The target was signal peptidase complex subunit 2 from Cyberlindnera jadinii.

Target sequence: MNFKTANIHSTQDMRNAVDERLPLVLSTLGYQESFILVDTKLALGYLSVLAAGGAFLLEKKLKFEEGLPYLKLLLLAYFILTSLSWLYQKFVIKNTIYTGKKGKNVVTIGGEVDKYTPEYKLTITVKSEGRDAGSTQEVVLPFTSVFDKYGNLHEGELAAWIKDQLELNEKNK

Starting minibinder sequence: QRRRIRAAEEVEQISLNILRAILRSLLKSGDDDDDDIIELLIIALETQADMQDDDEIKDQDREDIRYAKRRLARRRRR

Structure prediction before any mutation:
Amino acid sequence: MNFKTANIHSTQDMRNAVDERLPLVLSTLGYQESFILVDTKLALGYLSVLAAGGAFLLEKKLKFEEGLPYLKLLLLAYFILTSLSWLYQKFVIKNTIYTGKKGKNVVTIGGEVDKYTPEYKLTITVKSEGRDAGSTQEVVLPFTSVFDKYGNLHEGELAAWIKDQLELNEKNK
Amino acid sequence: QRRRIRAAEEVEQISLNILRAILRSLLKSGDDDDDDIIELLIIALETQADMQDDDEIKDQDREDIRYAKRRLARRRRR
């Protein structure tokens, strides 16, 4: 049995361990991880690098007068791209740690920890294909329920807990 | 997922390093016609520095930005 080990005296370390194993746990439940949010931000980043790189080459190779309007345009494009990337992170991605699909259901999980309690507050949103309204549920994962006293993350218990929360979400529809 | 998030952060750093290289080149050239471009670069670098979560990188970027601002101000007063 391969365990992920975390320092039980650090809520951040325990959160990181749960976040790292969550996609694996959800894949055992039949969910297929979606990378669309991260890949979109990565694409904007690559376009930003192309704009900045183009500006660099233009500054190095062209005379100032002929290159100045194009350099300004490339810097403007860079600024627009990075502003879009920032807005996308702030308003679309926010605190999301997992996005996945099972059949017609899209699950988005965001997470937050409290500094002073051994609890991981998860926001689970399930959206069915063809519906505008998703079902959002805030649940609390006590770290003591999934970590033993040695700091080993028990993935089976995490899987059972997640499954129960998803079933409760379905029941409360 | 963590690998892709790390890649996104690395790509962002590459773009910032490119902008810093352009800024250094323009400050070195001594061409007064570049002052508008230098100002735009400073604004872009300041905006990106405010978006960074890594405090050590953020502090170094701010020092570089302050140096560039002082040098630009001296060039405009000549």

All structures and effects on binding described here came from computation, and none was measured in an experiment.

## Candidate 1: Q48->N

Introducing Q48->N into the binder left its predicted affinity about the same. Q48, in the binder's second helix, had rested against target T82 and hydrogen-bonded to it. Asparagine offers the same amide on a shorter arm, but the candidate could not be placed reliably on the target, so the fate of that bond was unknown. The starting sequence remained the working design.

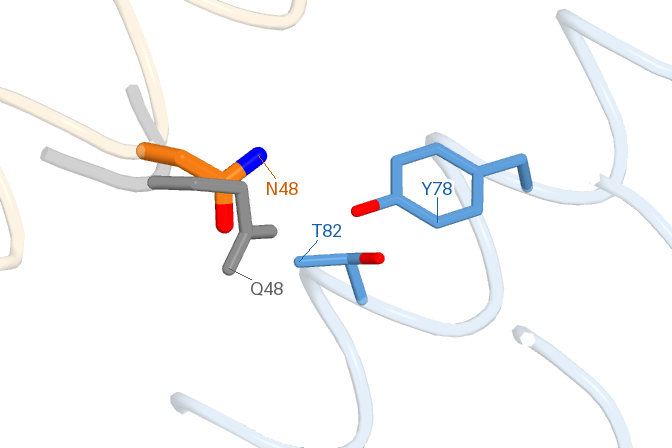
Q48->N near target Y78 and T82, with the old side chain in gray, the new one in orange and target residues in blue. Dashes in these pictures mark polar contacts in a single prediction; only those that persist from model to model count as bonds in the text.

## Candidate 2: S15->T

Put simply, S15->T was predicted to make the binder stick less tightly. In the first helix, S15 had touched target V49 and Y78 and formed a hydrogen bond with Y78. Threonine keeps the hydroxyl but adds a methyl group near the backbone. Crowding was a possible cause, although the modelled complex was too uncertain to show it. Serine stayed.

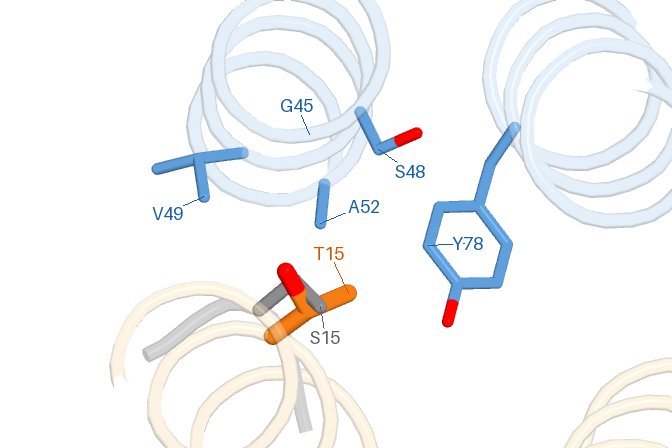
S15->T among target G45, S48, V49, A52 and Y78.

## Candidate 3: Q1->S/L40->F

For Q1->S/L40->F, the prediction flagged a gain in affinity. At the binder's N-terminus, Q1 had touched target E33 and F35, whereas serine reached only F35. In the second helix, L40 had made no lasting contact, but phenylalanine lay against target L75 and F79. Meanwhile, binder R4 lost its packing against target D39, and binder I37 its contact with target K72.

An aromatic ring reaching a hydrophobic patch was a plausible source of the gain, but the mutations came together and neither could take sole credit. Both entered the working design.

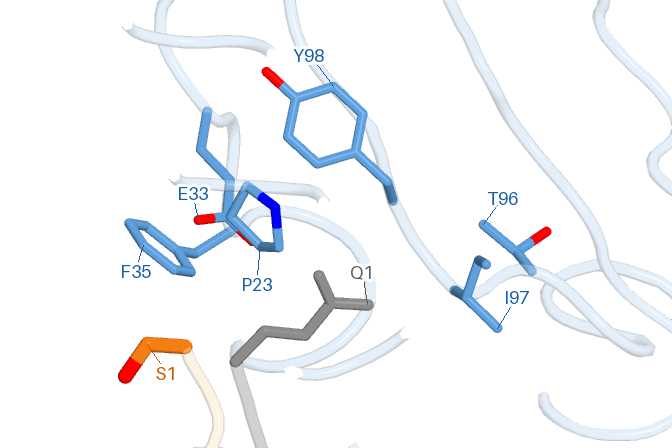
The Q1->S mutation of the pair, with nearby target residues including E33 and F35.

## Candidate 4: A8->V

Introducing A8->V raised the binder's predicted affinity. A8, in the first helix, had only grazed target L42, while valine settled against both K41 and L42. Its extra methyl groups probably filled spare room, since the hydrocarbon stem of a lysine can serve as a packing surface much as leucine does. Target V38 traded its contact with binder I5 for one with R4, and binder I37 regained target K72. V8 was carried forward.

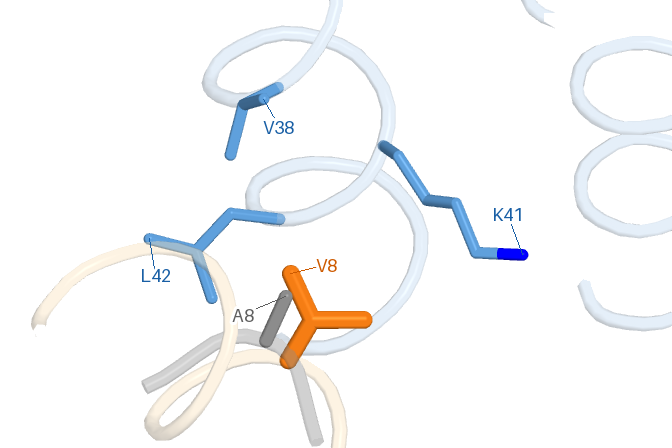
A8->V beside target V38, K41 and L42.

## Candidate 5: L26->D

With L26->D, the binder was expected to stick about as tightly as before. L26, late in the first helix, had brushed target E59, and aspartate put a second negative charge beside it. Binder S15 also lost its hydrogen bond to target Y78. On the other hand, binder D36 formed a salt bridge with target K72, and binder I37 reached target L75. These changes may have cancelled out. The working design kept L26.

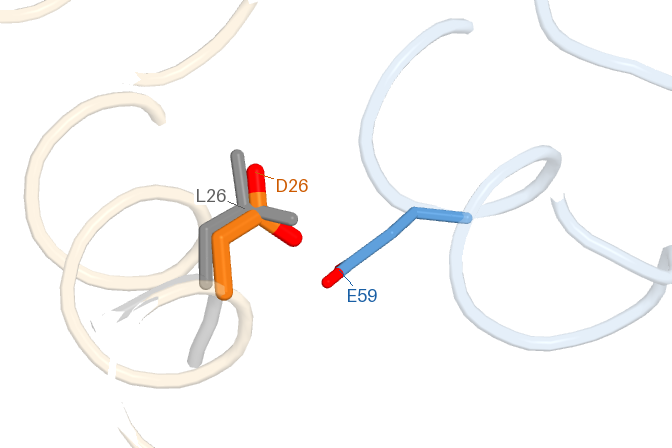
L26->D next to target E59.

## Candidate 6: S29->K

The flag on S29->K was a predicted gain in affinity. S29, at the end of the first helix, had no persistent partner on the target. Lysine formed a salt bridge with target E59 and a hydrogen bond to its backbone, and a bridge from binder D36 to target K72 also appeared. A long, positively charged side chain seemed to suit an acid that serine could not reach. K29 joined the working design.

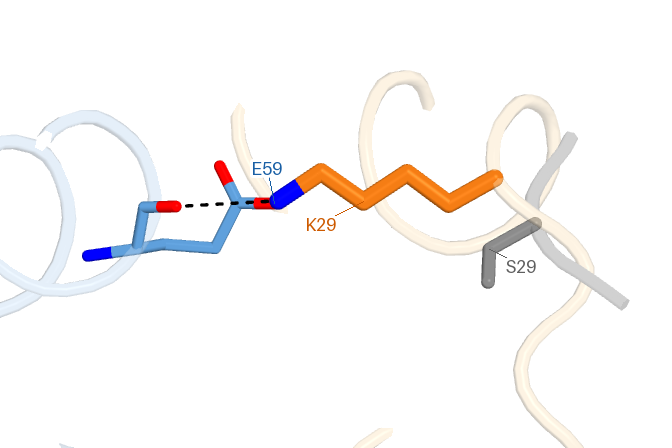
S29->K next to target E59.

## Candidate 7: L19->N

Introducing L19->N lowered the predicted affinity sharply. L19, midway along the first helix, had leaned on target Y78. Asparagine kept that contact and added a hydrogen bond. Binder Q48 also bonded to Y78 and gained packing against target T82, while binder S15 lost its bond to Y78.

The new hydrogen bonds evidently did not compensate. The site probably needed a hydrophobic side chain, because an amide must give up water to enter an interface, and asparagine also supports a helix poorly. The mutation was dropped.

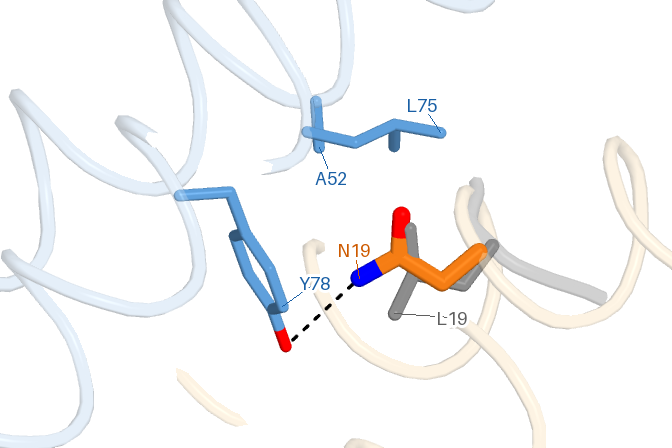
L19->N near target A52, L75 and Y78.

## Candidate 8: L19->I

In short, L19->I made the binder stick more tightly in the prediction. Isoleucine retained leucine's contact with target Y78 and also reached A52. It is the same size as leucine but branches closer to the backbone, which apparently fitted this nonpolar surface better. The bond from binder S15 to Y78 disappeared here too, so its loss alone was unlikely to explain the asparagine result. I19 was adopted.

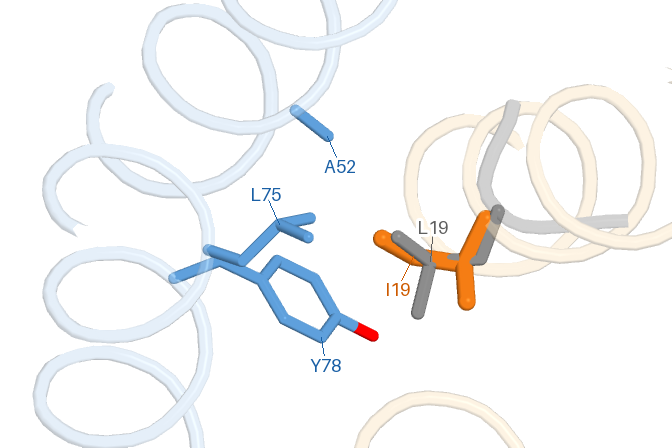
L19->I near target A52, L75 and Y78.

## Candidate 9: F40->A

For F40->A, the prediction flagged a loss of affinity. Removing the ring from the second helix ended this position's contacts with target L75 and F79. Binder I43 moved into contact with F79, but apparently could not replace it. This single mutation supported the value of phenylalanine over a small residue, although it did not compare it with the original leucine. F40 stayed.

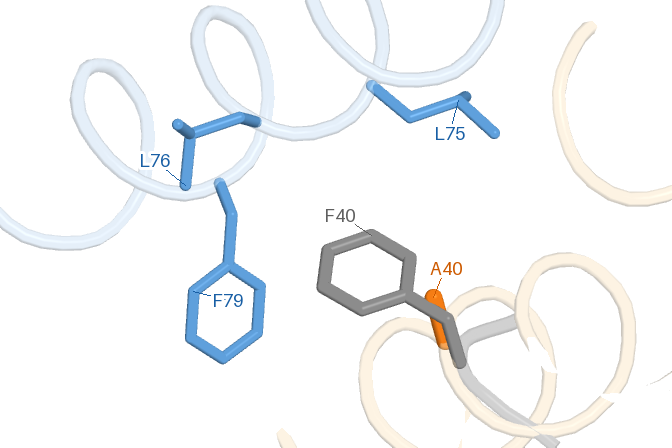
F40->A opposite target L75, L76 and F79.

## Candidate 10: I18->T/L41->R

Introducing I18->T/L41->R caused a large drop in predicted affinity. I18, in the first helix, had covered target A52, G53 and F56, while L41, in the second, had met target L75. No dependable arrangement of the complex emerged, so the new contacts were unknown. Placing a hydroxyl and a positive charge against nonpolar surfaces was a likely cause, but their shares could not be separated. Neither mutation was kept.

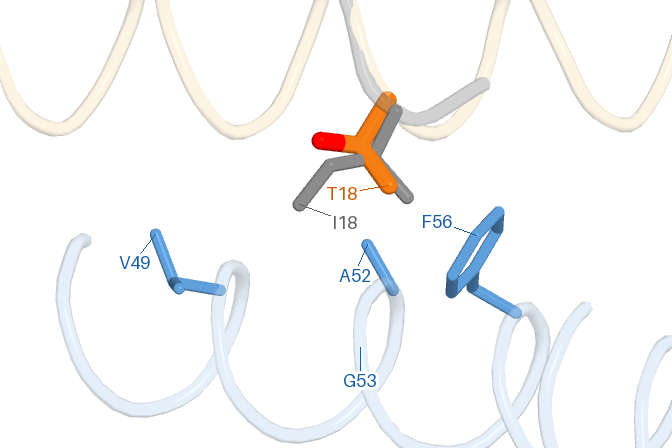
The I18->T mutation of the pair, facing target V49, A52, G53 and F56.

## Candidate 11: D31->E

Put simply, D31->E was predicted to tighten binding. D31, in the loop between the binder's helices, had made no regular contact with the target. Glutamate, longer by a methylene group, reached target F64. Binder L26 also came against that ring, and an unfavorable approach between binder D33 and target E65 disappeared. The benefit may therefore have come from how the whole loop sat. E31 entered the working design.

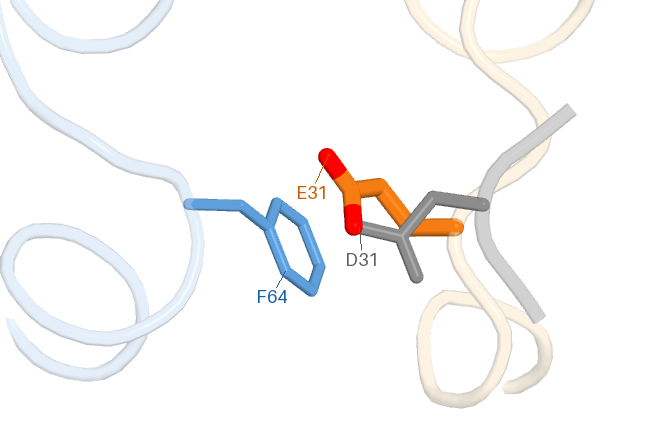
D31->E beside target F64.

## Candidate 12: M51->Q

M51->Q was flagged as making little difference to predicted affinity. M51, in the second helix, had touched target S83 and W86, and glutamine retained only W86. Binder Q48 lost its packing against target T82, while binder S1 picked up target F35. Glutamine is similar in length to methionine, and this edge of the interface seemed to tolerate a polar tip. The working design kept M51.

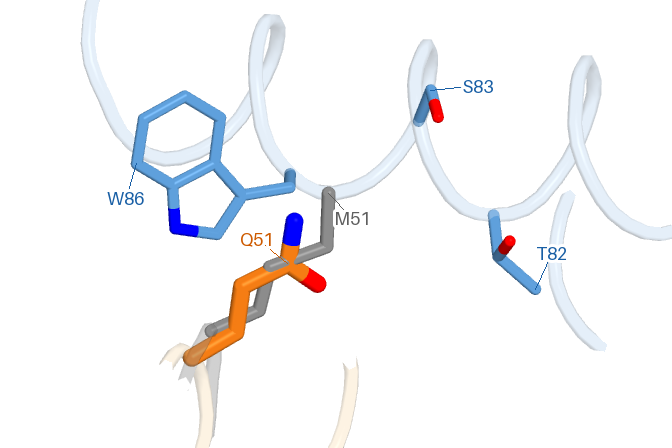
M51->Q near target T82, S83 and W86.

## Candidate 13: E31->V

Introducing E31->V greatly lowered the binder's predicted affinity. Valine still touched target F64, as glutamate had. Binder R2 gained a contact with target E20 and binder D34 a salt bridge with target K72, while binder M51 lost target S83. These contacts did not explain so large a drop. A short, branched, uncharged residue may have altered the loop's shape, and touching F64 was evidently not enough. E31 stayed.

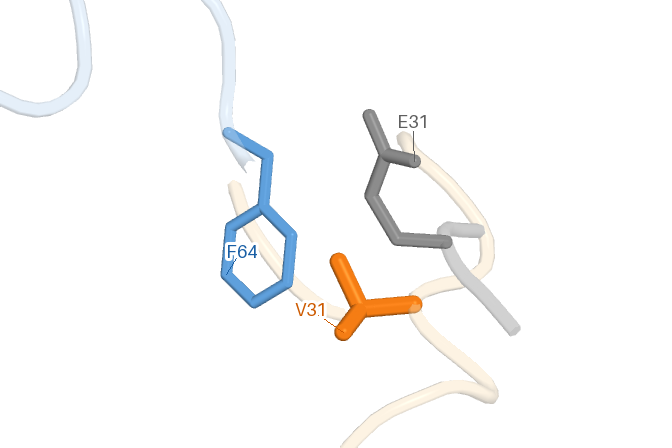
E31->V beside target F64.

## Candidate 14: R2->H

With R2->H, the binder was predicted to stick much as before. R2, at the start of the first helix, had only skimmed target N16 and E20, and histidine made no stable contact. Farther away, binder Q48 and M51 lost their packing against target T82 and S83, respectively. The arginine had probably contributed little to begin with. The working design was unchanged.

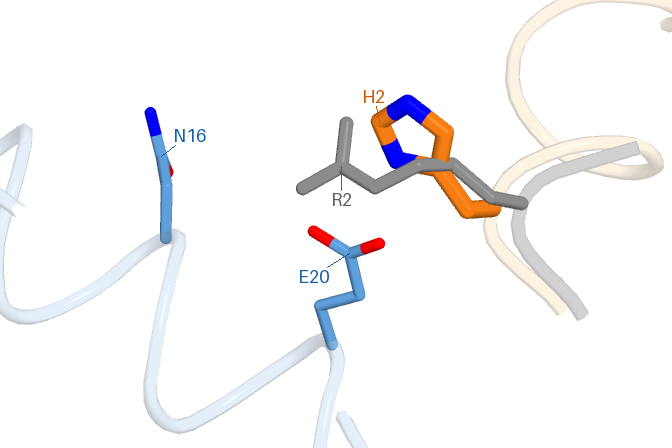
R2->H near target N16 and E20.

## Candidate 15: I37->Y

The flag on I37->Y was a large predicted loss of affinity. Early in the second helix, I37 had nestled among target L68, L71, K72 and L75. Tyrosine kept L68 and K72, reached F64 and hydrogen-bonded to the backbone of L68, but it gave up L71 and L75. Binder M51 also lost target S83. The long, flat ring probably could not fill the leucine-lined site as a compact side chain did. I37 was retained.

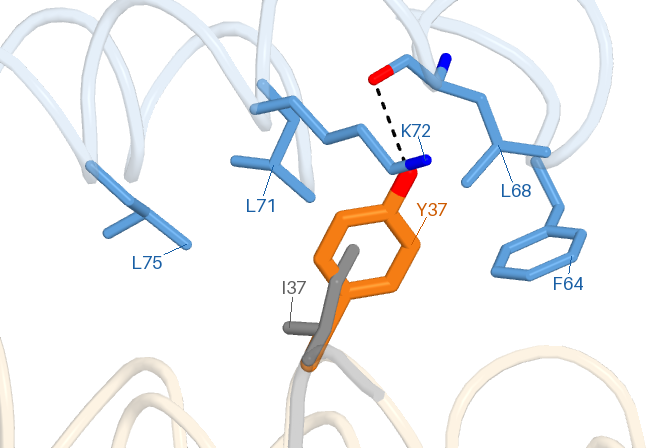
I37->Y among target F64, L68, L71, K72 and L75.

## The final design

The best design overall was candidate 11, which carried Q1->S/A8->V/L19->I/S29->K/D31->E/L40->F. Its predicted binding was far better than that of the starting design, and its interface was modelled with confidence.

Final sequence: SRRRIRAVEEVEQISLNIIRAILRSLLKKGEDDDDDIIEFLIIALETQADMQDDDEIKDQDREDIRYAKRRLARRRRR

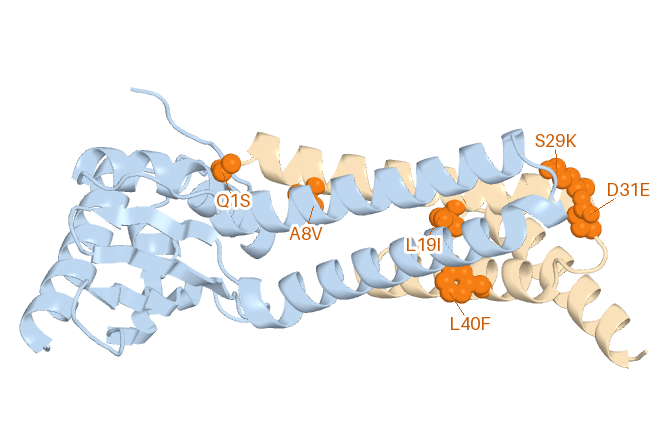
The final complex, with the target in pale blue, the binder in pale orange and side chains that differ from the start as orange spheres.

## What this target wanted from a binder

The predictions favored a mostly hydrophobic interface spread over both binder helices. On the first, they favored valine at position 8 against target K41 and L42, and isoleucine at 19 against A52 and Y78. Binder V11, I14, I18 and I22 covered the target stretch from G45 to F56, though none was tested alone. On the second helix, compact I37 suited target L68, L71 and L75, and aromatic F40 suited L75 and F79, with binder L41 and T47 extending the contact.

Charged residues were favored around that core: lysine at 29 for target E59, and glutamate at 31 in the loop beside target F64. In the final model, binder R4 and E12 also formed salt bridges with target D39 and K41. Binder positions 2, 26, 48 and 51 tolerated the substitutions tried without benefiting.

The predictions argued against threonine in place of the small serine at 15, asparagine at 19, valine at 31, tyrosine at 37, alanine at 40, and polar replacements at 18 and 41 together. At positions 19 and 37, they preferred a well-fitted nonpolar side chain to one that added a hydrogen bond.